Substitutions in an antibody Fv against a HotDog domain protein

The target is the acyl-CoA thioesterase-like N-terminal HotDog domain-containing protein from Pseudorhodoferax sp. Leaf274.

Target sequence, whose residues take no prefix: MVAGFAESAATLHLIEAIGGAKFPKCIDFSIDYLRSGRPEDTYASCEIVRLGARVALVQVRCWQGKGPDQPITVARGNFLLTEANP

Starting Fv, with heavy (H:) and light (L:) chains each numbered sequentially: VH: QVQLVQSGAEVRKPGASVKVSCKASGDGFRYSSISWVRQAPGQGLEWMGSIVVIYDKPAYAQKFQGRVTITADESTSTAYMELSSLRSEDTAIYYCARGWAPLYQLFSWGKGTLVTVSS VL: DIQMTQSPSTLSASIGDRVTITCRASEGIGKDLAWYQQKPGKAPKLLIYKASNLASGAPSRFSGSGSGTDFTLTISSLQPDDFATYYCQQTLKPPYTFGGGTKLEIK

The predicted pose of the binder on its target:
């Protein structure tokens, strides 16, 4: 559940950053579970670590009520930047 | 190449409902926004509403609030638009169109579905 | 709701002409504006996104400019394939309204 949320957040963040010219497809995605999540809202903070012509690297911190500096999950993923159809 | 395939033309009487389907090809349906835009004969384009698939959250133009329902089914990569309480002025071509959430430029359009409302 | 006003509503021009179509938003939309081309009996086709980026497959004679409230679509040298109706759309916030269209006709 949190893994899918983190990947989706990264994908959406990349789409916004590249402006729709390319579509990011996840190549790989690594997740570290730092603590158990509670049954409450979960948020994501994304950072584009590298944005190349063909590949991007994104880090994600998933957090709950204690803010992004105290994440429950950290993740990173590489994305292939493919051509968006016109 | 991303394509949107719409269901066929419909004829309805006033007061009825119509449901139009829009099947997307290609990757990334989950990250799409699917918009519904209609065009009455000889008229311009009118945005009716949209759904951001991953959030399953539709938004509607005020004019259609209460009469339109937009849904999406990720398992079939298909979006739907249902318009109820039809009137003759609802006669139009109904297009589905696709953007990438969180962006809303519509890079792919279906061919349109003619809905004719006549007594 | 953000109103989009296009002008002119109809434009007659000759092959080779430089053509300019304008679109005005009722409030600031930054660069969140798209342009579409529609030929009779066909679905619209994206030409320009984010005010000035040429869509994949769109001819290079098309260009867009503007920000805020005033936007322009320019065709540098009109070709026979360019006779169509053109629509702008604001893409900032719902409802994502279209302009009324500009029909470009042969003079």
């Amino acid at each position: 559940m949190v893994a899918g949320f983190a990947e989706s957040a990264a994908t959406l963040h990349l789409i916004e950053a590249i402006g729709g010219a390319k579509f990011p497809k996840c190549i790989d995605f690594s997740i570290d579970y730092l603590r158990s999540g509670r049954p409450e809202d979960t948020y994501a903070s994304c950072e584009i670590v590298r944005l190349g012509a063909r590949v991007a690297l994104v880090q994600v911190r998933c957090w709950q009520g204690k803010g992004p500096d105290q994440p429950i999950t950290v993740a990173r993923g590489n994305f292939l930047l493919t051509e968006a159809n016109p | 190449q991303v394509q949107l395939v719409q269901s066929g033309a419909e004829v309805r009487k006033p007061g009825a409902s119509v449901k139009v389907s829009c099947k997307a090809s290609g990757d990334g349906f989950r990250y799409s926004s699917i918009s519904w835009v209609r065009q009455a004969p000889g008229q311009g384009l009118e945005w009716m509403g949209s759904i951001v698939v991953i959030y399953d959250k539709p938004a509607y133009a005020q004019k259609f609030q209460g009469r339109v329902t937009i849904t999406a089914d990720e398992s079939t990569s298909t979006a739907y638009m249902e318009l109820s309480s039809l009137r003759s002025e609802d006669t139009a071509i109904y297009y589905c169109a696709r953007g990438w959430a969180p962006l809303y430029q519509l890079f792919s359009w279906g061919k349109g579905t003619l809905v004719t409302v006549s007594s | 709701d953000i109103q989009m006003t296009q002008s002119p509503s109809t434009l007659s021009a000759s092959i080779g002409d430089r053509v300019t179509i304008t679109c005005r938003a009722s409030e600031g939309i930054g660069k969140d504006l798209a342009w579409y081309q529609q030929k009779p009996g066909k679905a619209p086709k994206l030409l320009i996104y984010k005010a000035s980026n040429l869509a994949s497959g769109a001819p290079s004679r098309f260009s867009g400019s503007g920000s805020g409230t005033d936007f322009t679509l320019t065709i540098s040298s009109l070709q026979p394939d360019d006779f169509a109706t053109y629509y702008c759309q604001q893409t900032l916030k719902p409802p994502y309204t279209f302009g009324g269209g500009t029909k470009l006709e042969i003079k």

Every structure and binding outcome here is a computed prediction, not a measurement.

1. The first variant combines H:G28W in CDR-H1 with H:A101V in CDR-H3. In the starting design, which serves as the first reference, H:G28 grazes target F23, and H:A101 grazes L12 and I15. Introducing the pair lowers predicted affinity, so the reference stays. The variant has no reliably modeled pose. Either small residue may occupy a space too tight for a larger one, but their effects cannot be separated.

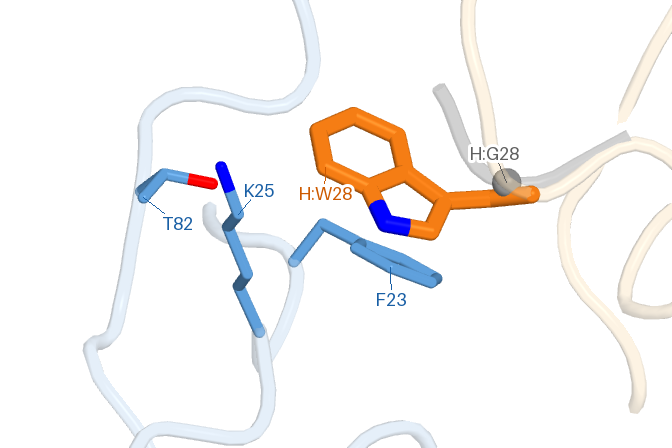
H:G28W with target F23, K25 and T82; in close-ups the old side chain is gray, the new one orange and the target's residues blue. Dashes in these pictures mark polar contacts in a single prediction; the description keeps to bonds found in a majority of the models.

2. Next come H:Y31F and H:Q105M. H:Y31 lies against S8, T11, L12 and F23 and hydrogen-bonds to S8, while H:Q105 hydrogen-bonds to the G19 backbone. When both are introduced, predicted binding improves, and this variant becomes the reference. H:F31 keeps the ring's packing without the hydrogen bond, and H:M105 rests on the loop residues G20 and A21. Elsewhere, H:R30 now bonds to S8, H:D27 meets F23 and H:V2 meets A84. Nonpolar side chains probably suit this largely nonpolar surface, though neither substitution can be credited alone.

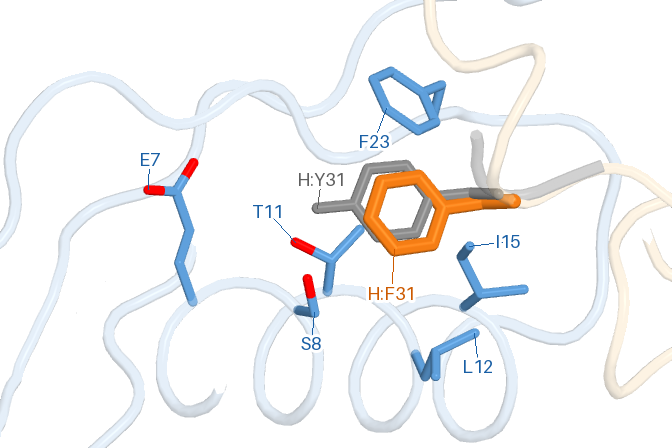
H:Y31F with target E7, S8, T11, L12, I15 and F23.

3. H:I54T changes a CDR-H2 isoleucine that lay against L12 at the start but only brushes S8 in the reference. Should the binder carry it, affinity is expected to fall sharply, and the isoleucine is kept. No trustworthy pose emerges. Threonine retains the branching but is smaller and more polar, so hydrophobic bulk may matter here, although so faint a contact does not explain so large a loss.

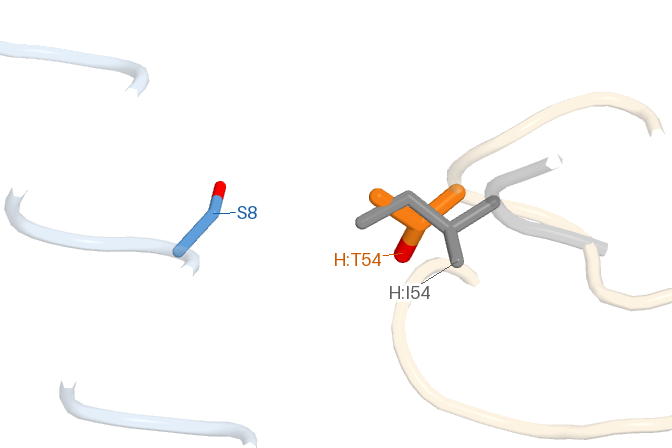
H:I54T with target S8.

4. This variant pairs H:G28A with H:F107Y. H:G28 just reaches F23, while H:F107 sits against A21 and A84 and hydrogen-bonds through its backbone to N85. When the pair is applied, modeled binding weakens greatly, and both are dropped. The new residues cannot be placed with confidence. A hydroxyl may be unwelcome beside the target's alanines, or H:28 may need glycine's small size and backbone freedom. Both variants that replace this glycine fare worse, but each carries a second change.

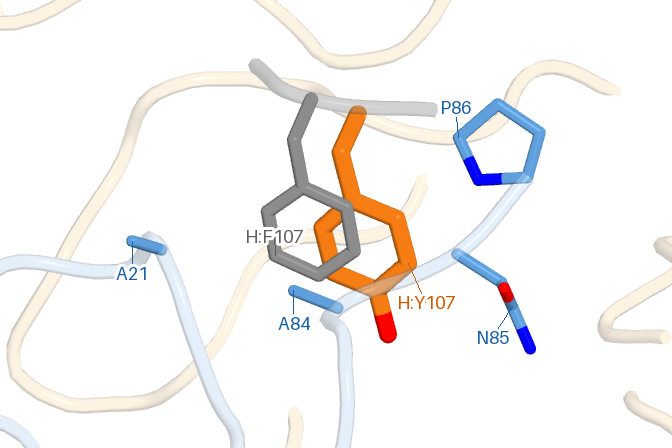
H:F107Y with target A21, A84, N85 and P86.

5. H:I54S returns to the isoleucine that lightly touches S8. Introducing serine lowers predicted affinity, though less severely than threonine, and the reference is unchanged. Again the pose is uncertain. Both small polar replacements do poorly, which suggests that a hydrophobic residue helps here, perhaps by supporting the neighboring binder loops. Size alone cannot be the explanation, since serine is the smaller of the two.

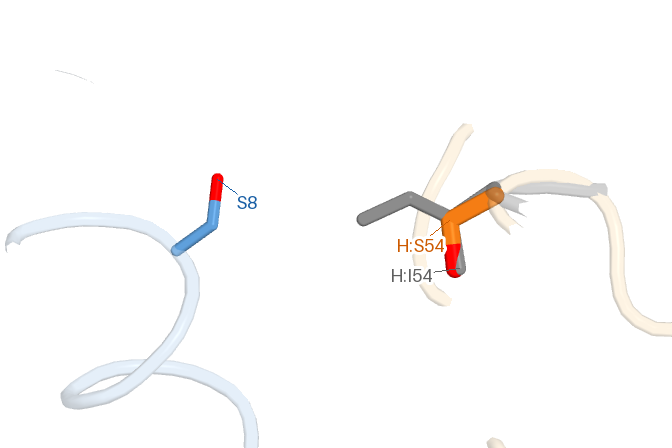
H:I54S with target S8.

6. L:Y49H alters a light-chain framework tyrosine that lies over G19 and G20. When it is introduced into the reference, predicted binding is essentially unchanged, and the tyrosine stays. L:H49 trades that packing for a hydrogen bond to the G19 backbone, while the bonds from H:R30 to S8 and from H:W100 to the K22 backbone disappear. The gain and losses may cancel, a reminder to weigh any new hydrogen bond against what changes around it.

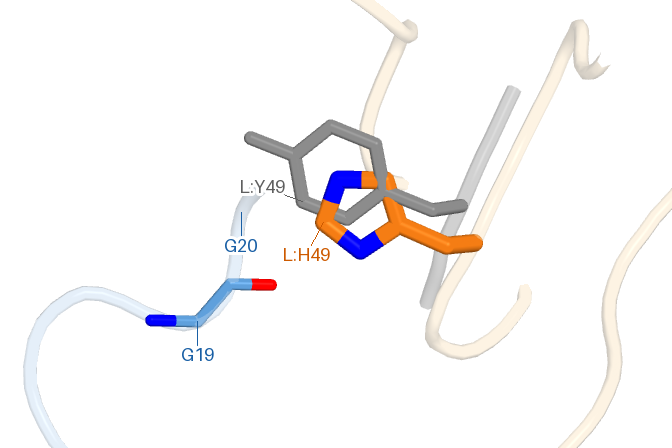
L:Y49H with target G19 and G20.

7. H:P102K replaces a CDR-H3 proline resting on the helical residues I15 and E16. Should the binder carry lysine here, its predicted affinity rises, and the substitution is carried forward. H:K102 only skims E16. H:F31 gains contact with I15, while the hydrogen bonds from H:W100 to K22 and from H:F107 to N85 are lost. These contacts do not clearly explain the gain. A positive charge near E16 may help, although no salt bridge appears, or removing proline may let the loop settle differently.

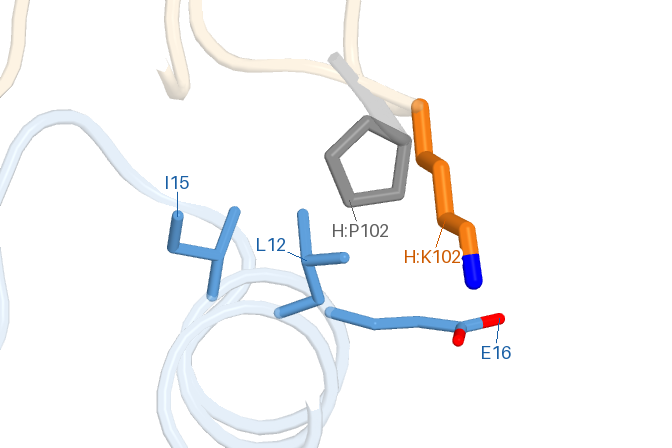
H:P102K with target L12, I15 and E16.

8. H:L103V shortens the adjacent residue, which contacts I15 and G19 where the target's helix gives way to a loop. When it is applied, binding is predicted to strengthen, and valine joins the reference. H:V103 touches the same partners as leucine, so the contacts offer no explanation. A compact side chain with fewer conformations may fill the same place at a lower cost in lost flexibility.

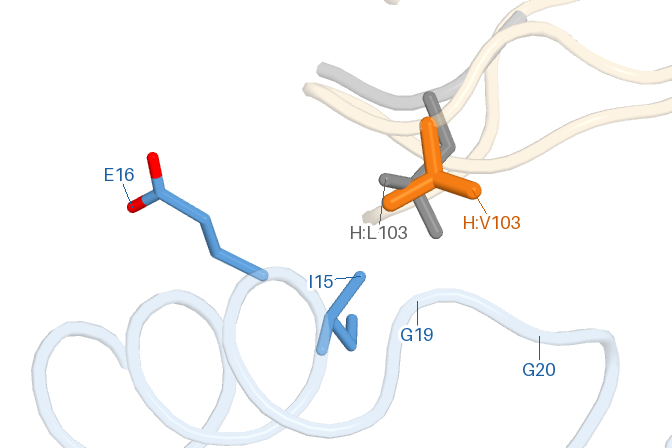
H:L103V with target I15, E16, G19 and G20.

9. H:R30Y and H:W100F are tested together. H:R30 hydrogen-bonds to S8, and H:W100 nestles among I15, A21, F23 and A84 while bonding to the A21 backbone. Introducing both greatly lowers predicted affinity, and neither is kept. The model gives no dependable arrangement for the variant. Phenylalanine has less surface than tryptophan and no side-chain hydrogen-bond donor, which could account for the loss, but removing the arginine may contribute as well.

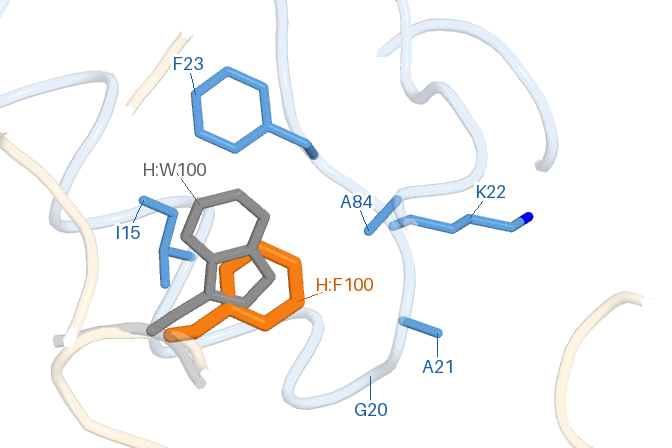
H:W100F with target I15, G20, A21, K22, F23 and A84.

10. The next variant carries H:V52T in CDR-H2 and H:S108Q in CDR-H3. H:V52 has no lasting contact with the target, and H:S108 barely reaches N85. When the two are introduced, modeled binding improves, and both pass into the reference. H:T52 still makes no steady contact, whereas H:Q108 lies against N85. H:V2 loses its packing and backbone hydrogen bond with A84. Glutamine's longer reach is a plausible benefit, but an indirect effect of the threonine cannot be excluded.

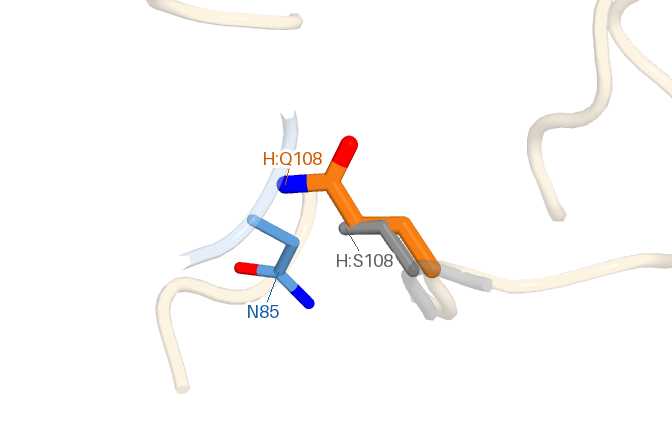
H:S108Q with target N85.

11. L:G30Y in CDR-L1 is combined with L:K93S in CDR-L3. Neither original residue touches the target consistently. Should the binder carry both, its affinity is expected to hold steady, so the reference stands. The replacements do not engage the target either. Adding a ring and removing a charge probably matter little because both sites lie outside the interface.

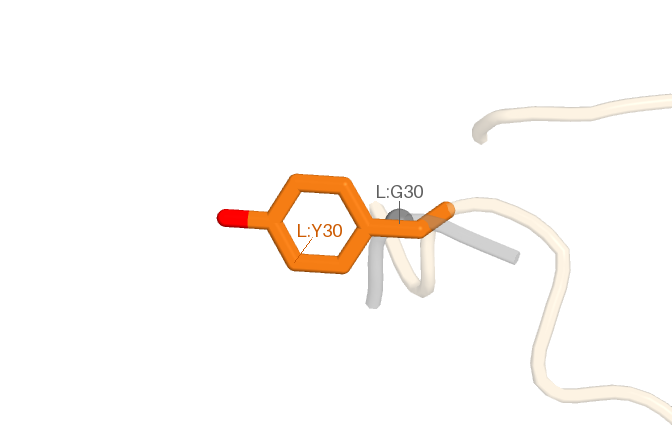
L:G30Y, with no target residue close enough to be drawn.

12. L:G30Y is now tested alone, at the same glycine that has no stable target partner. When it is applied, predicted binding stays about the same, and the glycine is retained. The tyrosine again finds nothing to hold. This makes it unlikely that the previous variant concealed a gain at one position behind a loss at the other.

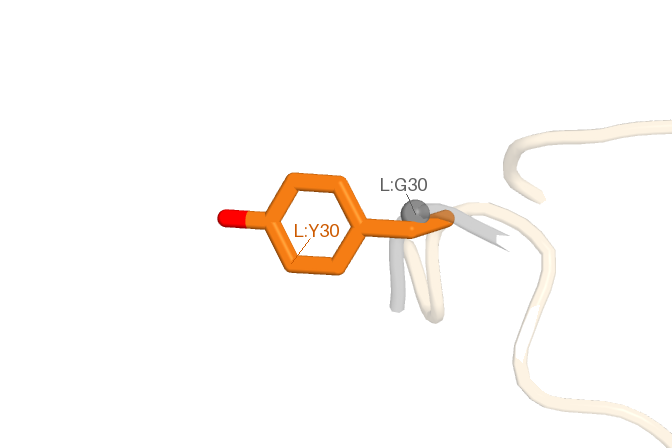
L:G30Y as a single substitution, with no target residue near enough to show.

13. H:V103H is paired with L:S56R in CDR-L2. H:V103 sits against I15 and G19, and L:S56 grazes E83. Introducing the pair lowers computed affinity, and both are set aside. H:H103 contacts I15 and E16 and hydrogen-bonds to their backbones, while L:R56 leans on E83. Meanwhile H:W100 loses its packing and hydrogen bond with A21 and bonds to the G20 backbone instead. Disturbing the tryptophan may cost more than the new contacts supply, though neither substitution is isolated.

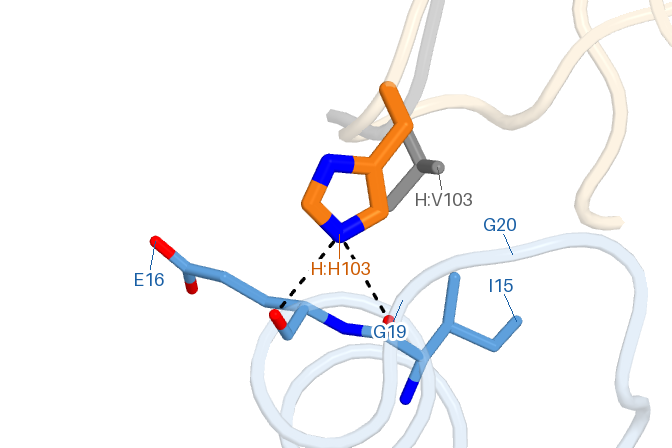
H:V103H with target I15, E16, G19 and G20.

14. L:S56N changes only the serine at the edge of E83. When it is introduced into the reference, predicted binding is left much as it was, and serine remains. L:N56 makes fuller contact with E83, as arginine did, without evident benefit. This hints that the histidine caused the previous loss, but asparagine cannot stand in for a test of arginine alone.

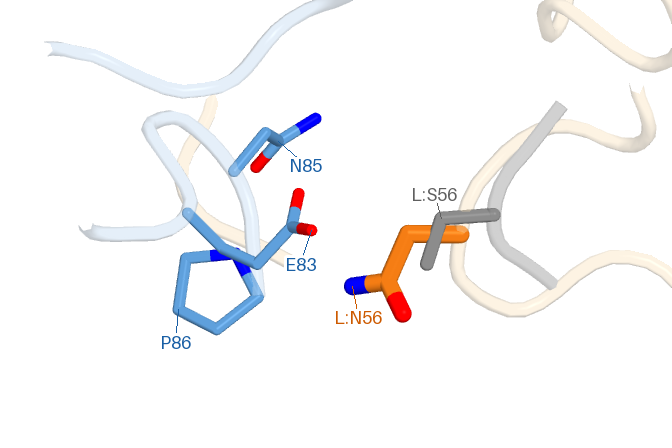
L:S56N with target E83, N85 and P86.

15. H:W100Y replaces the tryptophan that contacts I15, A21, F23 and A84 and bonds to the A21 backbone. Should the binder carry tyrosine here, its predicted affinity falls steeply, so tryptophan stays. H:Y100 still meets I15, F23 and A84 and adds G20, but loses both the packing and the bond with A21. H:D27 also loses contact with F23, H:F107 with A21, and L:Y49 with G20. An aromatic ring alone seems insufficient: the indole's shape and NH group probably help seat the surrounding interface, which also fits variant 9.

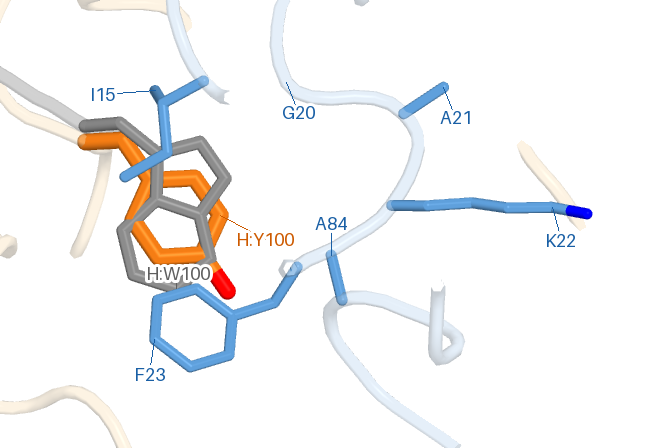
H:W100Y with target I15, G20, A21, K22, F23 and A84.

16. H:A101M lengthens the alanine that lightly touches L12 and I15. When it is applied, binding is expected to weaken, and alanine is kept. H:M101 presses against L12, but its neighbor H:W100 lets go of A21 and bonds to the G20 backbone, just as in variant 13. Extra bulk here probably shifts the tryptophan, a reading consistent with the paired valine substitution in variant 1.

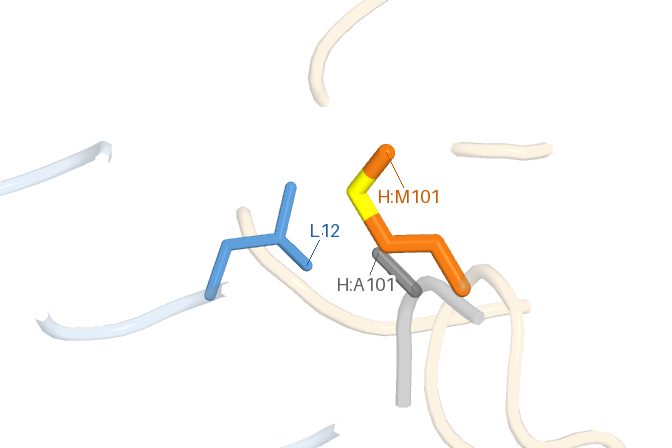
H:A101M with target L12.

The best design overall is variant 10, which carries H:Y31F, H:V52T, H:P102K, H:L103V, H:Q105M and H:S108Q with an unchanged light chain. It is predicted to bind far better than the starting design, and its interface is modeled with confidence.

Final sequence: VH: QVQLVQSGAEVRKPGASVKVSCKASGDGFRFSSISWVRQAPGQGLEWMGSITVIYDKPAYAQKFQGRVTITADESTSTAYMELSSLRSEDTAIYYCARGWAKVYMLFQWGKGTLVTVSS VL: DIQMTQSPSTLSASIGDRVTITCRASEGIGKDLAWYQQKPGKAPKLLIYKASNLASGAPSRFSGSGSGTDFTLTISSLQPDDFATYYCQQTLKPPYTFGGGTKLEIK

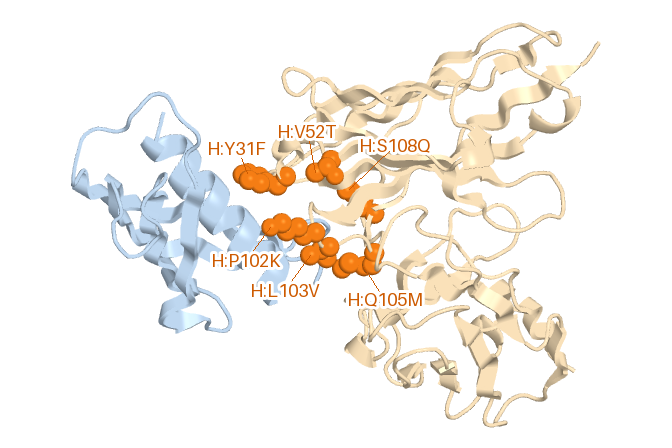
The whole final complex, with the target pale blue, the binder pale orange and the side chains that differ from the start as orange spheres.

The predictions favor a binder that covers the target's nonpolar surface around L12, I15, A21, F23 and A84, mainly through CDR-H1 and CDR-H3. At the center they favor tryptophan at H:100, hydrogen-bonded to the A21 backbone. In the best model, H:F31 covers the helix and F23, compact H:V103 meets I15 and G19, and H:F107 spans A21 and A84. H:M105 and L:Y49 lie over the loop from G19 to A21.

Around that core, the favored design uses polar side chains: H:D27 forms a salt bridge with K25, H:R30 bonds to S8, H:K102 rests against E16, and H:Q1 and H:Q108 meet N85, as does the backbone of H:V2. Of the retained substitutions, only H:P102K and H:L103V show a predicted benefit individually.

The predictions also favor keeping H:54 hydrophobic, H:101 small and, less certainly, glycine at H:28 and phenylalanine at H:107. The light-chain substitutions tried offer no predicted gain. Above all, the models argue against replacing H:W100 with a smaller ring, or adding nearby contacts that cost it its hold on A21.